# Shaping a nanobody against phospholipase D

The surface this nanobody covers on phospholipase D, from an Alphaproteobacteria bacterium, combines exposed strands, loops and one face of a helix. It offers open backbone, hydrophobic side chains and charges of both signs.

Target sequence: MFRVALSLTLAALSPAVPASSLAPGAAIAVCFSPEENCAAFADRAIGNAEREILVGAYGLTNGSSIVEALIRAKQRGIDVRLIADKTTPCERNSAVEPLTAAGVPIWIDDQARIAHAKTMVIDGAITLTGSYNWTRGAASNSENLNLISSPEVAAAYAAHWRQRLAVSVRFDRKEDWCRVATTDAR

Starting nanobody: QVQLVESGGGSVQAGGSLRLSCAASGRTSSIYTMAWFRQAPGKERENVAVIDLKDGDTYYAESVKGRFTISRDNAKNTVYLQMNSLKPEDTAVYYCAAARFFLPFRVYGDGGIYWGQGTQVTVSS

Backbone model:
Amino acid sequence: MFRVALSLTLAALSPAVPASSLAPGAAIAVCFSPEENCAAFADRAIGNAEREILVGAYGLTNGSSIVEALIRAKQRGIDVRLIADKTTPCERNSAVEPLTAAGVPIWIDDQARIAHAKTMVIDGAITLTGSYNWTRGAASNSENLNLISSPEVAAAYAAHWRQRLAVSVRFDRKEDWCRVATTDAR
Amino acid sequence: QVQLVESGGGSVQAGGSLRLSCAASGRTSSIYTMAWFRQAPGKERENVAVIDLKDGDTYYAESVKGRFTISRDNAKNTVYLQMNSLKPEDTAVYYCAAARFFLPFRVYGDGGIYWGQGTQVTVSS
């Protein structure tokens, strides 16, 4: 039984050069700041979106090229949805209101101690993840930002994003959240 | 469903020039980035030049800046690599790549990436 099944599967289908231990059909692209322009890396991934972008955000600031790319994606008809931390709406220069004004629906996850993700799931196939916040300042920090091309990984990240969505509240106005930021500094 | 065909490789003496071409065919409307990679014997494949097909922006590995130029034919799904001031360390198999996402210089695996067959470039001293 074993001896018959193995003959087929045949790694012969994987002429991977460079040699890779990744599952067939997966790829990872890696960017490091401040040495590399990871904002442009993210902007290109957003610009290539065809259907949807599911965003997890902690740092999220107006003036970031990434925030502008999300607004442009919404303007061209992409289904952009965002979950932010309870502290995010009242942070200095927060992009929560500009994104809301552009028509991006935003939810606040106030059930986690901190919603600290810096993720995007694009078109059910591409995942952005790493330490790089969606901020202008992240370009000057020591950060990593990774693009994972894998529908299987994207499905896992989307499933978790939906779990957080299910406990999140729709953002309406920042005043609902400003008192929370002063009491949750731990 | 995307086919990439490279051409223009060959042998040249140090200081010389070569121009590589990569013609894309098939379902090319989903391709947002094209790039040239190279692999020398015993080394990992490395990205040398990238072009974003939406806005025409180009990016180069430090080792080739000022010597190599990636470009495209607006009327065709073809990208070129003009290689000037060639050095023996440029000797490698050069591969064209195309993807639905941006190809930075560190890429691992082949998911969502289409590769050509490769063309040999040999630079003698």
């Amino acid at each position: 039984m074993f001896r018959v099944a193995l003959s087929l599967t045949l790694a012969a289908l994987s002429p991977a050069v460079p040699a890779s231990s990744l599952a067939p059909g997966a790829a990872i692209a890696v960017c490091f700041s401040p040495e590399e322009n990871c904002a442009a890396f993210a902007d290109r991934a957003i610009g290539n979106a065809e259907r949807e972008i599911l965003v997890g955000a902690y740092g999220l600031t107006n003036g970031s090229s990434i925030v502008e790319a999300l607004i442009r994606a919404k303007q061209r008809g992409i289904d952009v949805r965002l979950i932010a931390d309870k502290t995010t709406p009242c942070e200095r220069n927060s992009a929560v209101e500009p994104l809301t004004a552009a028509g991006v629906p935003i939810w606040i996850d106030d059930q986690a101690r901190i919603a600290h993700a810096k993720t995007m799931v694009i078109d059910g196939a591409i995942t952005l993840t790493g330490s790089y916040n969606w901020t202008r300042g992240a370009a000057s920090n020591s950060e990593n930002l990774n693009l994972i091309s894998s529908p299987e990984v994207a499905a896992a990240y989307a499933a978790h994003w939906r779990q957080r969505l299910a406990v999140s509240v729709r953002f309406d106005r920042k005043e609902d959240w400003c008192r929370v930021a002063t009491t949750d500094a731990r | 469903q995307v086919q990439l065909v490279e051409s223009g490789g060959g042998s040249v003496q140090a200081g010389g020039s070569l121009r590589l071409s990569c013609a894309a065919s098939g379902r090319t409307s989903s391709i947002y980035t094209m790039a040239w990679f190279r692999q020398a014997p015993g080394k990992e494949r490395e990205n040398v030049a990238v072009i974003d097909l939406k806005d025409g922006d180009t990016y180069y590995a430090e080792s080739v800046k000022g010597r190599f130029t990636i470009s495209r034919d607006n009327a065709k799904n073809t990208v070129y690599l003009q290689m000037n001031s060639l050095k023996p360390e440029d000797t490698a198999v050069y591969y064209c790549a195309a993807a639905r996402f941006f190809l930075p210089f560190r890429v691992y695996g082949d998911g969502g990436i289409y590769w050509g067959q490769g063309t040999q470039v040999t630079v003698s001293s």

All structures and binding effects here are predicted by computation, not measured. Residues are numbered sequentially along each chain, without an antibody numbering scheme. Each candidate is made from the best design so far and compared with it.

## 1. Arg106 and Tyr108

With alanine in place of the binder's Arg106 and lysine in place of Tyr108, predicted binding deteriorates sharply. The original CDR3 residues hydrogen-bond through their backbones to target Val30 and Ile28, respectively. Both rest against Val30, and Arg106 also touches target Phe32 and forms a salt bridge with Glu36. The variant has no reliable pose, so which contacts fail is unknown.

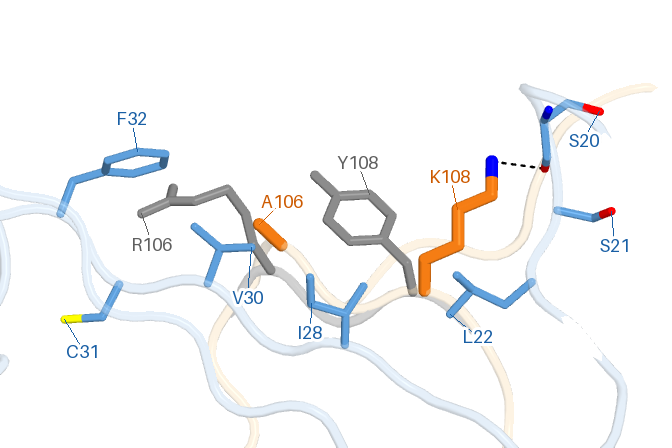
Alanine in place of Arg106 and lysine in place of Tyr108, old side chains gray and new ones orange, with target residues including Ile28, Val30 and Phe32 in blue. The close-ups each come from a single predicted structure, whose polar contacts are dashed; the text goes by what most predictions agree on, which may be fewer bonds.

## 2. Val107 and Asp110

Tyrosine in place of Val107 and asparagine in place of Asp110 make the modelled binder less sticky. Val107 sits against target Ala29, while Asp110 bonds backbone to backbone with target Ala26. Tyrosine may be too bulky here, but the variant's placement is uncertain.

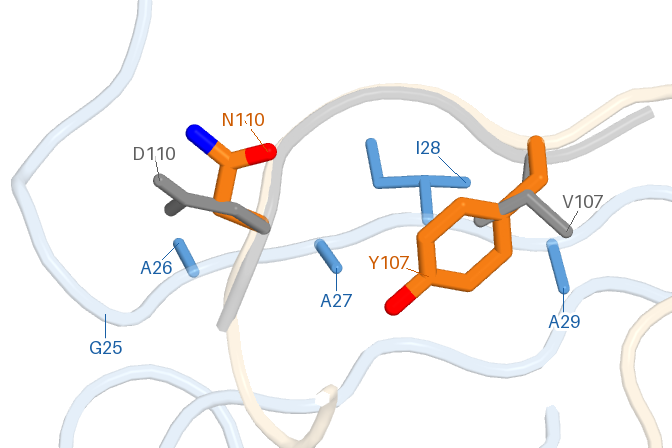
Tyrosine in place of Val107 and asparagine in place of Asp110, beside target Gly25 through Ala29.

## 3. Arg106 and Gly111

The model says glycine in place of Arg106 and alanine in place of Gly111 greatly weaken the interface. Glycine cannot keep arginine's salt bridge, and an added methyl group could crowd the spot where Gly111 bonds to target Ala26 and Ser149. Without a dependable pose, both explanations are tentative.

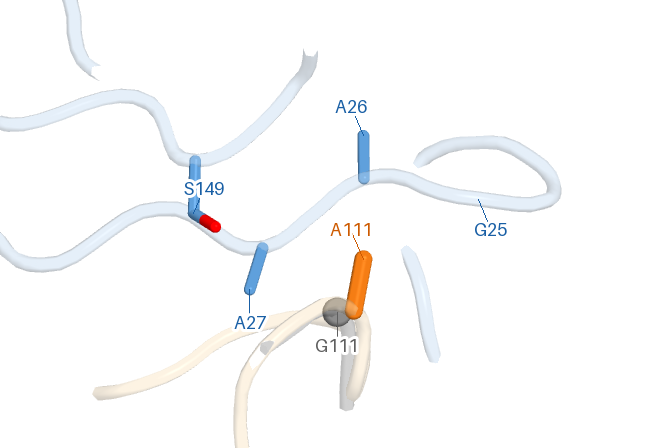
Alanine in place of Gly111, near target Ala26 and Ser149.

## 4. Phe102 and Asp110

With aspartate in place of Phe102 and asparagine in place of Asp110, predicted affinity rises. Like phenylalanine, Asp102 lies against target Phe41 and Arg44, but it adds a salt bridge to the arginine. Asn110 keeps the backbone bond to target Ala26. Charge pairing plausibly helps, though the pose shifts and neither mutation is tested alone. Both carry forward.

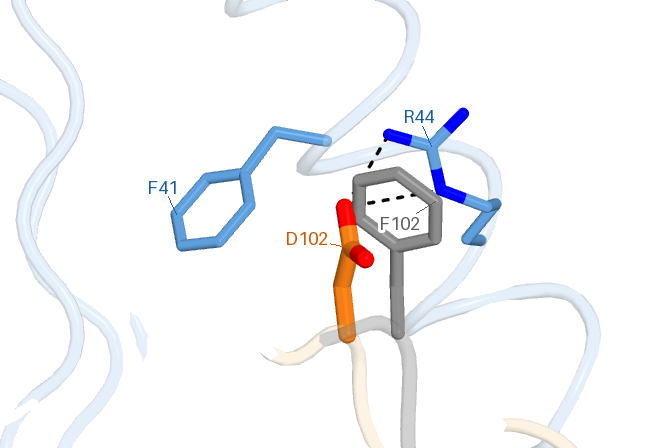
Aspartate in place of Phe102, with target Phe41 and Arg44.

## 5. Asp52 and Asp102

With tyrosine in place of Asp52 and glutamate in place of Asp102, computed binding improves. Asp52 by now only grazes target Arg44, whereas tyrosine settles against it, a pairing that suits an aromatic ring and a flat cation. Glu102 still touches target Phe41 and Arg44, without the salt bridge. Binder Tyr32 and Arg106 also gain packing against target Glu50 and Val30, respectively. Both mutations stay, their separate contributions unknown.

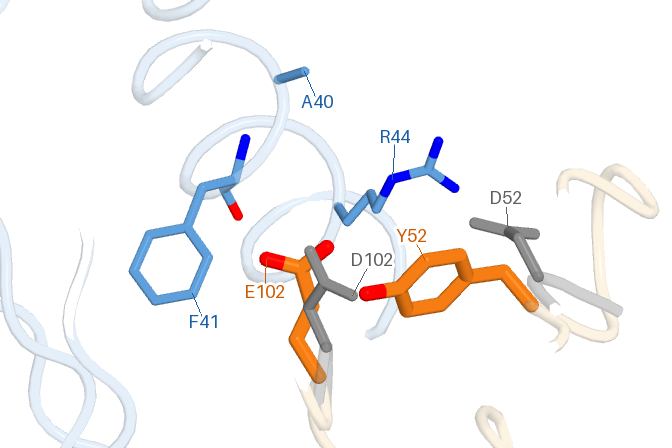
Tyrosine in place of Asp52 and glutamate in place of Asp102, with target Ala40, Phe41 and Arg44.

## 6. Glu102 and Arg106

Phenylalanine in place of Glu102 and histidine in place of Arg106 leave the binder far less sticky in the prediction. Phe102 touches target Phe41 but not Arg44, and histidine reduces the salt bridge with target Glu36 to a hydrogen bond. The pose moves, and other contacts go, including binder Arg100's salt bridge to target Asp123. Losing complementary charges may be the cause.

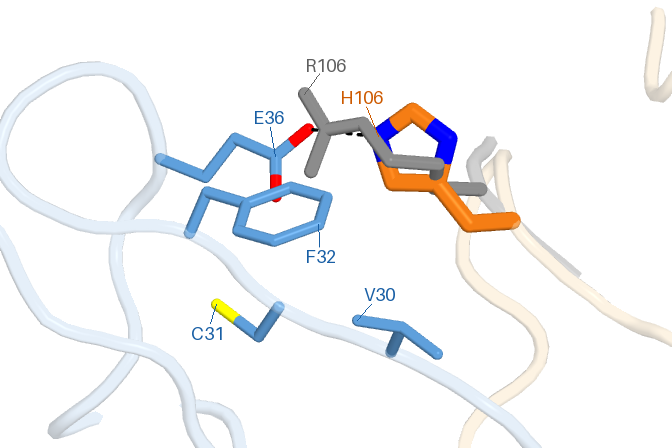
Histidine in place of Arg106, with target Val30, Phe32 and Glu36.

## 7. Gly112 and Tyr114

Threonine in place of Gly112 and glutamate in place of Tyr114 severely weaken the modelled interface. Gly112 pairs its backbone with target Ala23, and Tyr114 leans on target Ser21 and Leu22. A branched residue might distort that pairing, and a carboxylate is a poor partner for leucine, but no trustworthy pose is available to check.

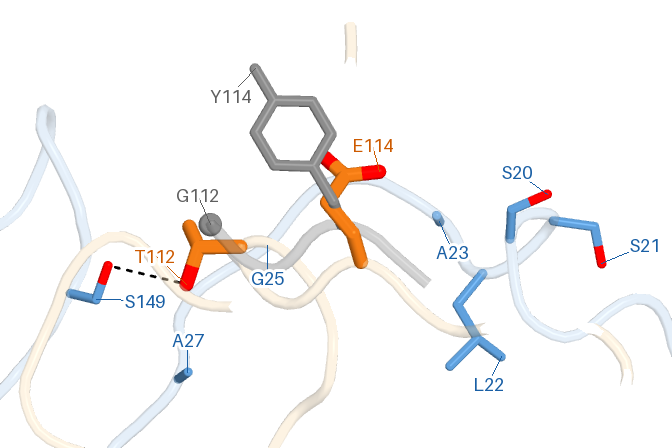
Threonine in place of Gly112 and glutamate in place of Tyr114, near target Ser21, Leu22 and Ala23.

## 8. Arg100 and Phe101

For the candidate with tyrosine in place of Arg100 and methionine in place of Phe101, expected affinity falls steeply. Arginine bridges to target Glu50 and Asp123, while tyrosine finds no lasting partner. Phenylalanine covers target Ile126, Leu147 and Ser149, while methionine reaches only the serine. Either the electrostatic or the hydrophobic loss could be responsible.

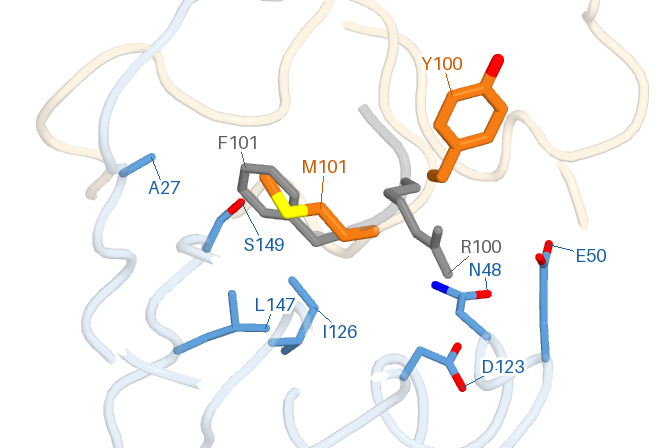
Tyrosine in place of Arg100 and methionine in place of Phe101, with target Glu50, Asp123, Ile126, Leu147 and Ser149.

## 9. Tyr52

With glutamine in place of Tyr52, predicted binding worsens. Both side chains lie against target Arg44, so the contacts alone do not explain the difference. The ring probably offers arginine a better surface than a flexible amide does.

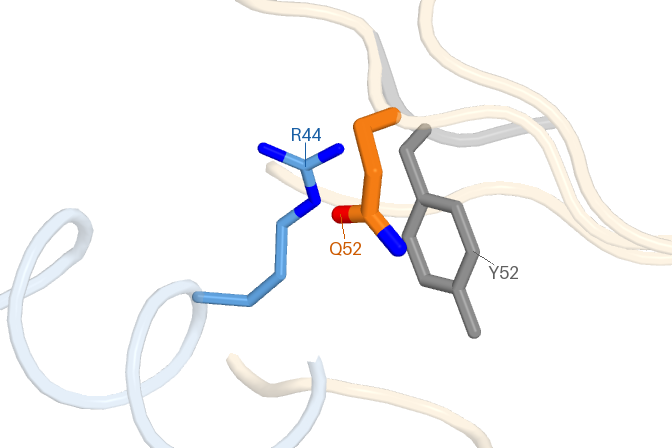
Glutamine in place of Tyr52, beside target Arg44.

## 10. Gly109

Isoleucine in place of Gly109 renders the modelled binder much less sticky, with no convincing pose. Glycine only brushes target Ala26 and Ala27. Its value may lie in permitting a loop shape, or a close approach, that bulky isoleucine cannot.

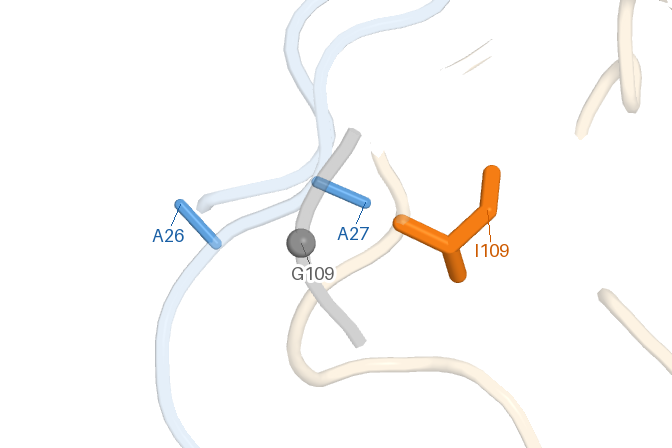
Isoleucine in place of Gly109, laid onto the earlier design's pose beside target Ala26 and Ala27.

## 11. Phe101

According to the model, histidine in place of Phe101 weakens the interface. Histidine still meets target Ile126, Leu147 and Ser149, but binder Arg106 and Val107 lose their packing against target Val30 and Ala29. A more polar ring seems to suit this largely hydrophobic patch less well.

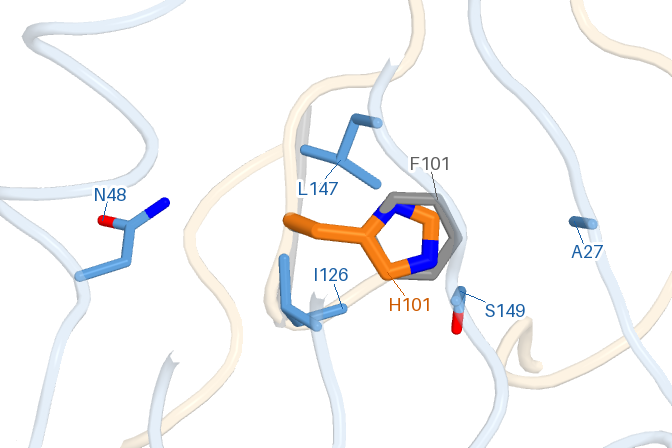
Histidine in place of Phe101, with target Ile126, Leu147 and Ser149.

## 12. Arg106

With tryptophan in place of Arg106, predicted affinity drops far below that of the best design so far. Contacts with target Val30 and Phe32 survive, but the Glu36 salt bridge becomes a hydrogen bond. The binder shifts, losing contacts with target Ser20 and Asp123, along with its own Tyr108's packing on Val30. Bulk apparently cannot replace arginine's charge and reach.

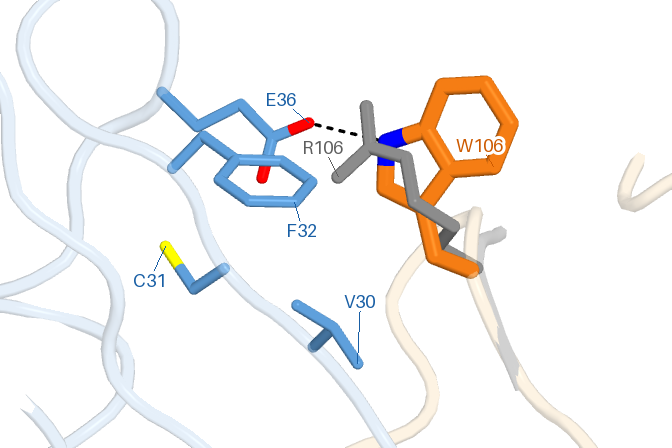
Tryptophan in place of Arg106, with target Val30, Phe32 and Glu36.

## 13. Phe101

With leucine in place of Phe101, computed binding deteriorates badly. Leucine retains target Leu147 but lets go of Ile126 and Ser149. The pose changes, shedding contacts with target Ser20, Glu50 and Asp123. Given histidine's milder penalty, a flat ring may matter more here than hydrophobicity alone.

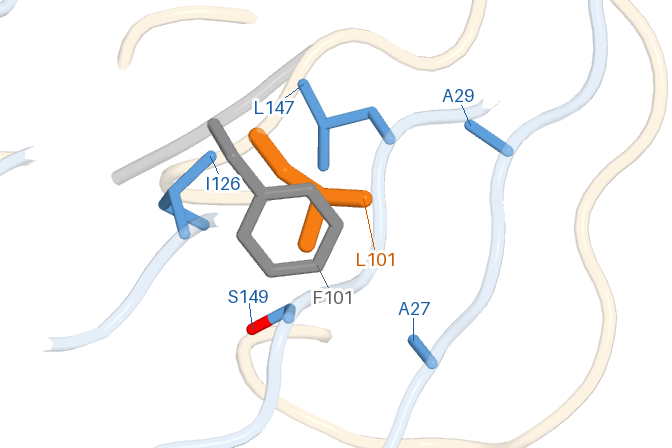
Leucine in place of Phe101, with target Ile126, Leu147 and Ser149.

## 14. Tyr32

Aspartate in place of Tyr32 is predicted to make the binder less sticky. This CDR1 tyrosine touches and hydrogen-bonds to target Asn48 and Glu50. Aspartate engages only Asn48, probably because it is shorter and shares Glu50's negative charge.

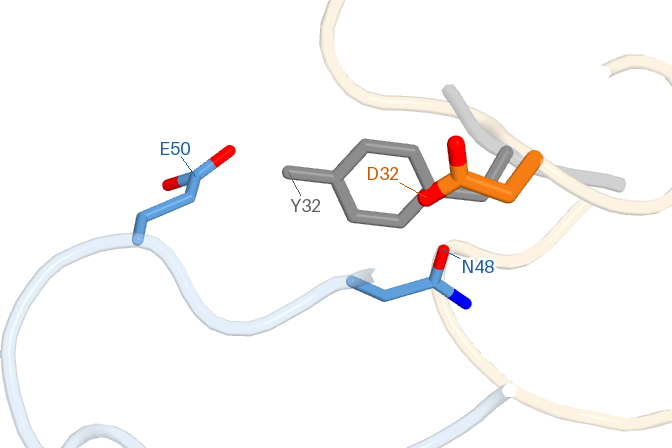
Aspartate in place of Tyr32, with target Asn48 and Glu50.

## 15. Tyr59

The model says aspartate in place of Tyr59 strengthens the interface. Tyrosine's hydrogen bond to target Arg44 disappears and aspartate makes no persistent contact, so local contacts do not explain the gain. Elsewhere, binder Ser30 gains a hydrogen bond to target Glu50, and binder Trp115 a backbone bond to target Ser21. Longer-range attraction to Arg44 might also contribute. The mutation carries forward.

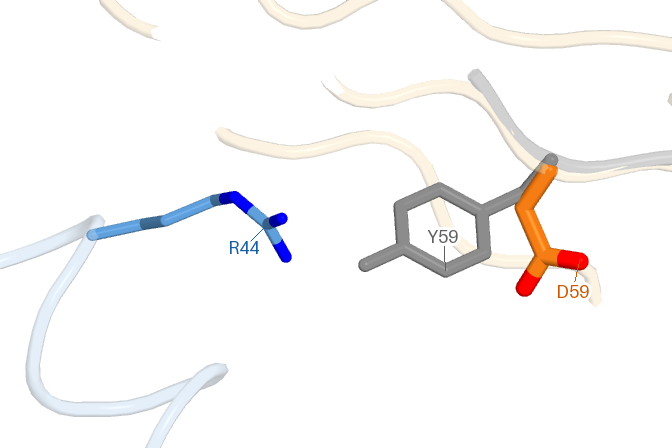
Aspartate in place of Tyr59, with target Arg44.

## 16. Tyr108 and Asn110

With phenylalanine in place of Tyr108 and serine in place of Asn110, expected affinity stays about level. Backbone bonds to target Ile28 and Ala26 persist, as does the ring's contact with Val30, although binder Trp115 loses its bond to target Ser21. The tyrosine hydroxyl and asparagine amide appear dispensable. Neither mutation is kept.

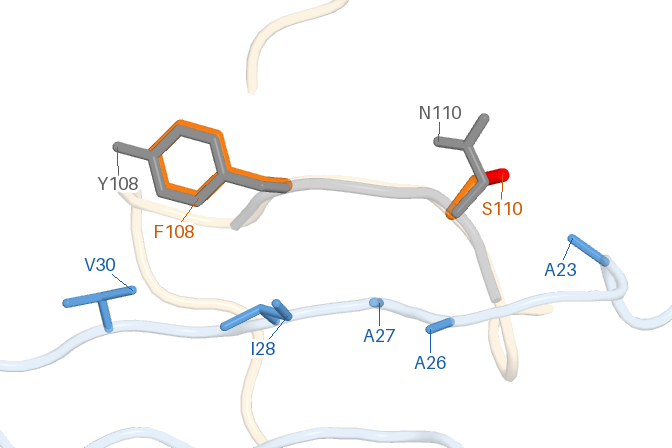
Phenylalanine in place of Tyr108 and serine in place of Asn110, with target Ala26, Ile28 and Val30.

## 17. Lys54 and Phe101

With glutamine in place of Lys54 and histidine in place of Phe101, predicted binding worsens greatly. Glutamine loses lysine's hydrogen bond to the backbone of target Gly47. Histidine gains a hydrogen bond to target Ser149 but leaves Ala27, and binder Glu102, Gly111 and Trp115 lose contacts too. Histidine alone is unfavorable in candidate 11; the larger drop here may reflect the lysine's loss or the changed parent design.

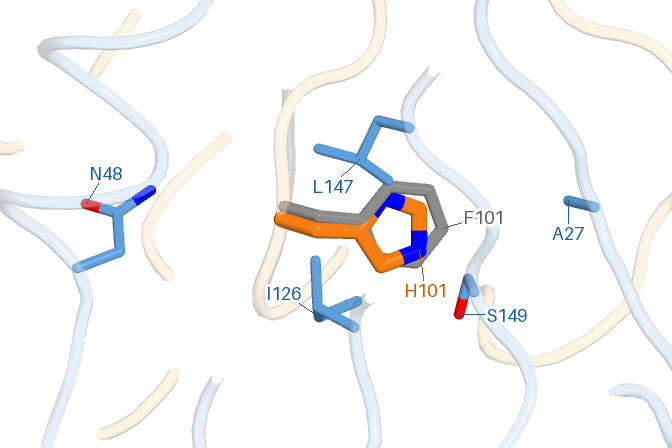
Histidine in place of Phe101, with target Ala27, Ile126, Leu147 and Ser149.

## What this target wants

The best design overall is candidate 15, predicted to bind far better than the start. It carries tyrosine in place of Asp52, aspartate in place of Tyr59, glutamate in place of Phe102 and asparagine in place of Asp110.

Final nanobody: QVQLVESGGGSVQAGGSLRLSCAASGRTSSIYTMAWFRQAPGKERENVAVIYLKDGDTDYAESVKGRFTISRDNAKNTVYLQMNSLKPEDTAVYYCAAARFELPFRVYGNGGIYWGQGTQVTVSS

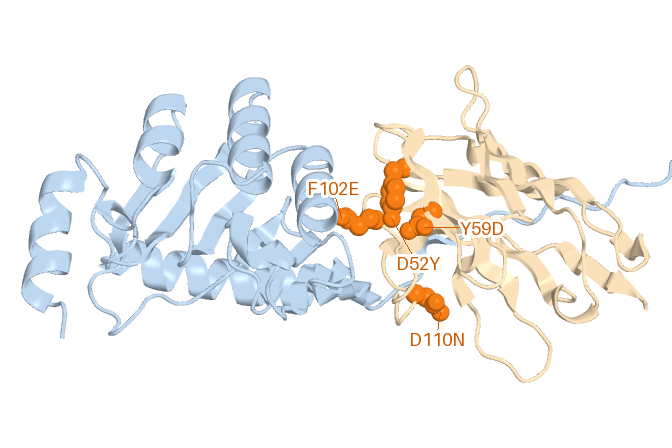
The final complex, with the target pale blue, the binder pale orange and side chains that differ from the start as orange spheres.

The predictions favor a CDR3 that pairs its backbone with target Ala23, Ala26, Ile28 and Val30. Its clearest side-chain anchors are Phe101, a nonpolar ring over target Ile126 and Leu147, and Arg106, a long cation reaching target Glu36. Keeping binder Arg100 near target Glu50 and Asp123 also looks sensible, though it is never changed alone.

Around target Arg44, the predictions favor an aromatic residue at binder position 52 and acidic ones at 59 and, less certainly, 102. Tyrosine suits binder position 32, beside target Asn48 and Glu50, while positions 108 and 110 tolerate conservative changes together.

The predictions argue against removing the binder's charge at 106, replacing its phenyl ring at 101, putting aspartate at 32, or adding bulk at Gly109. The same caution may extend to its Gly111 and Gly112, where the loop meets the target backbone to backbone.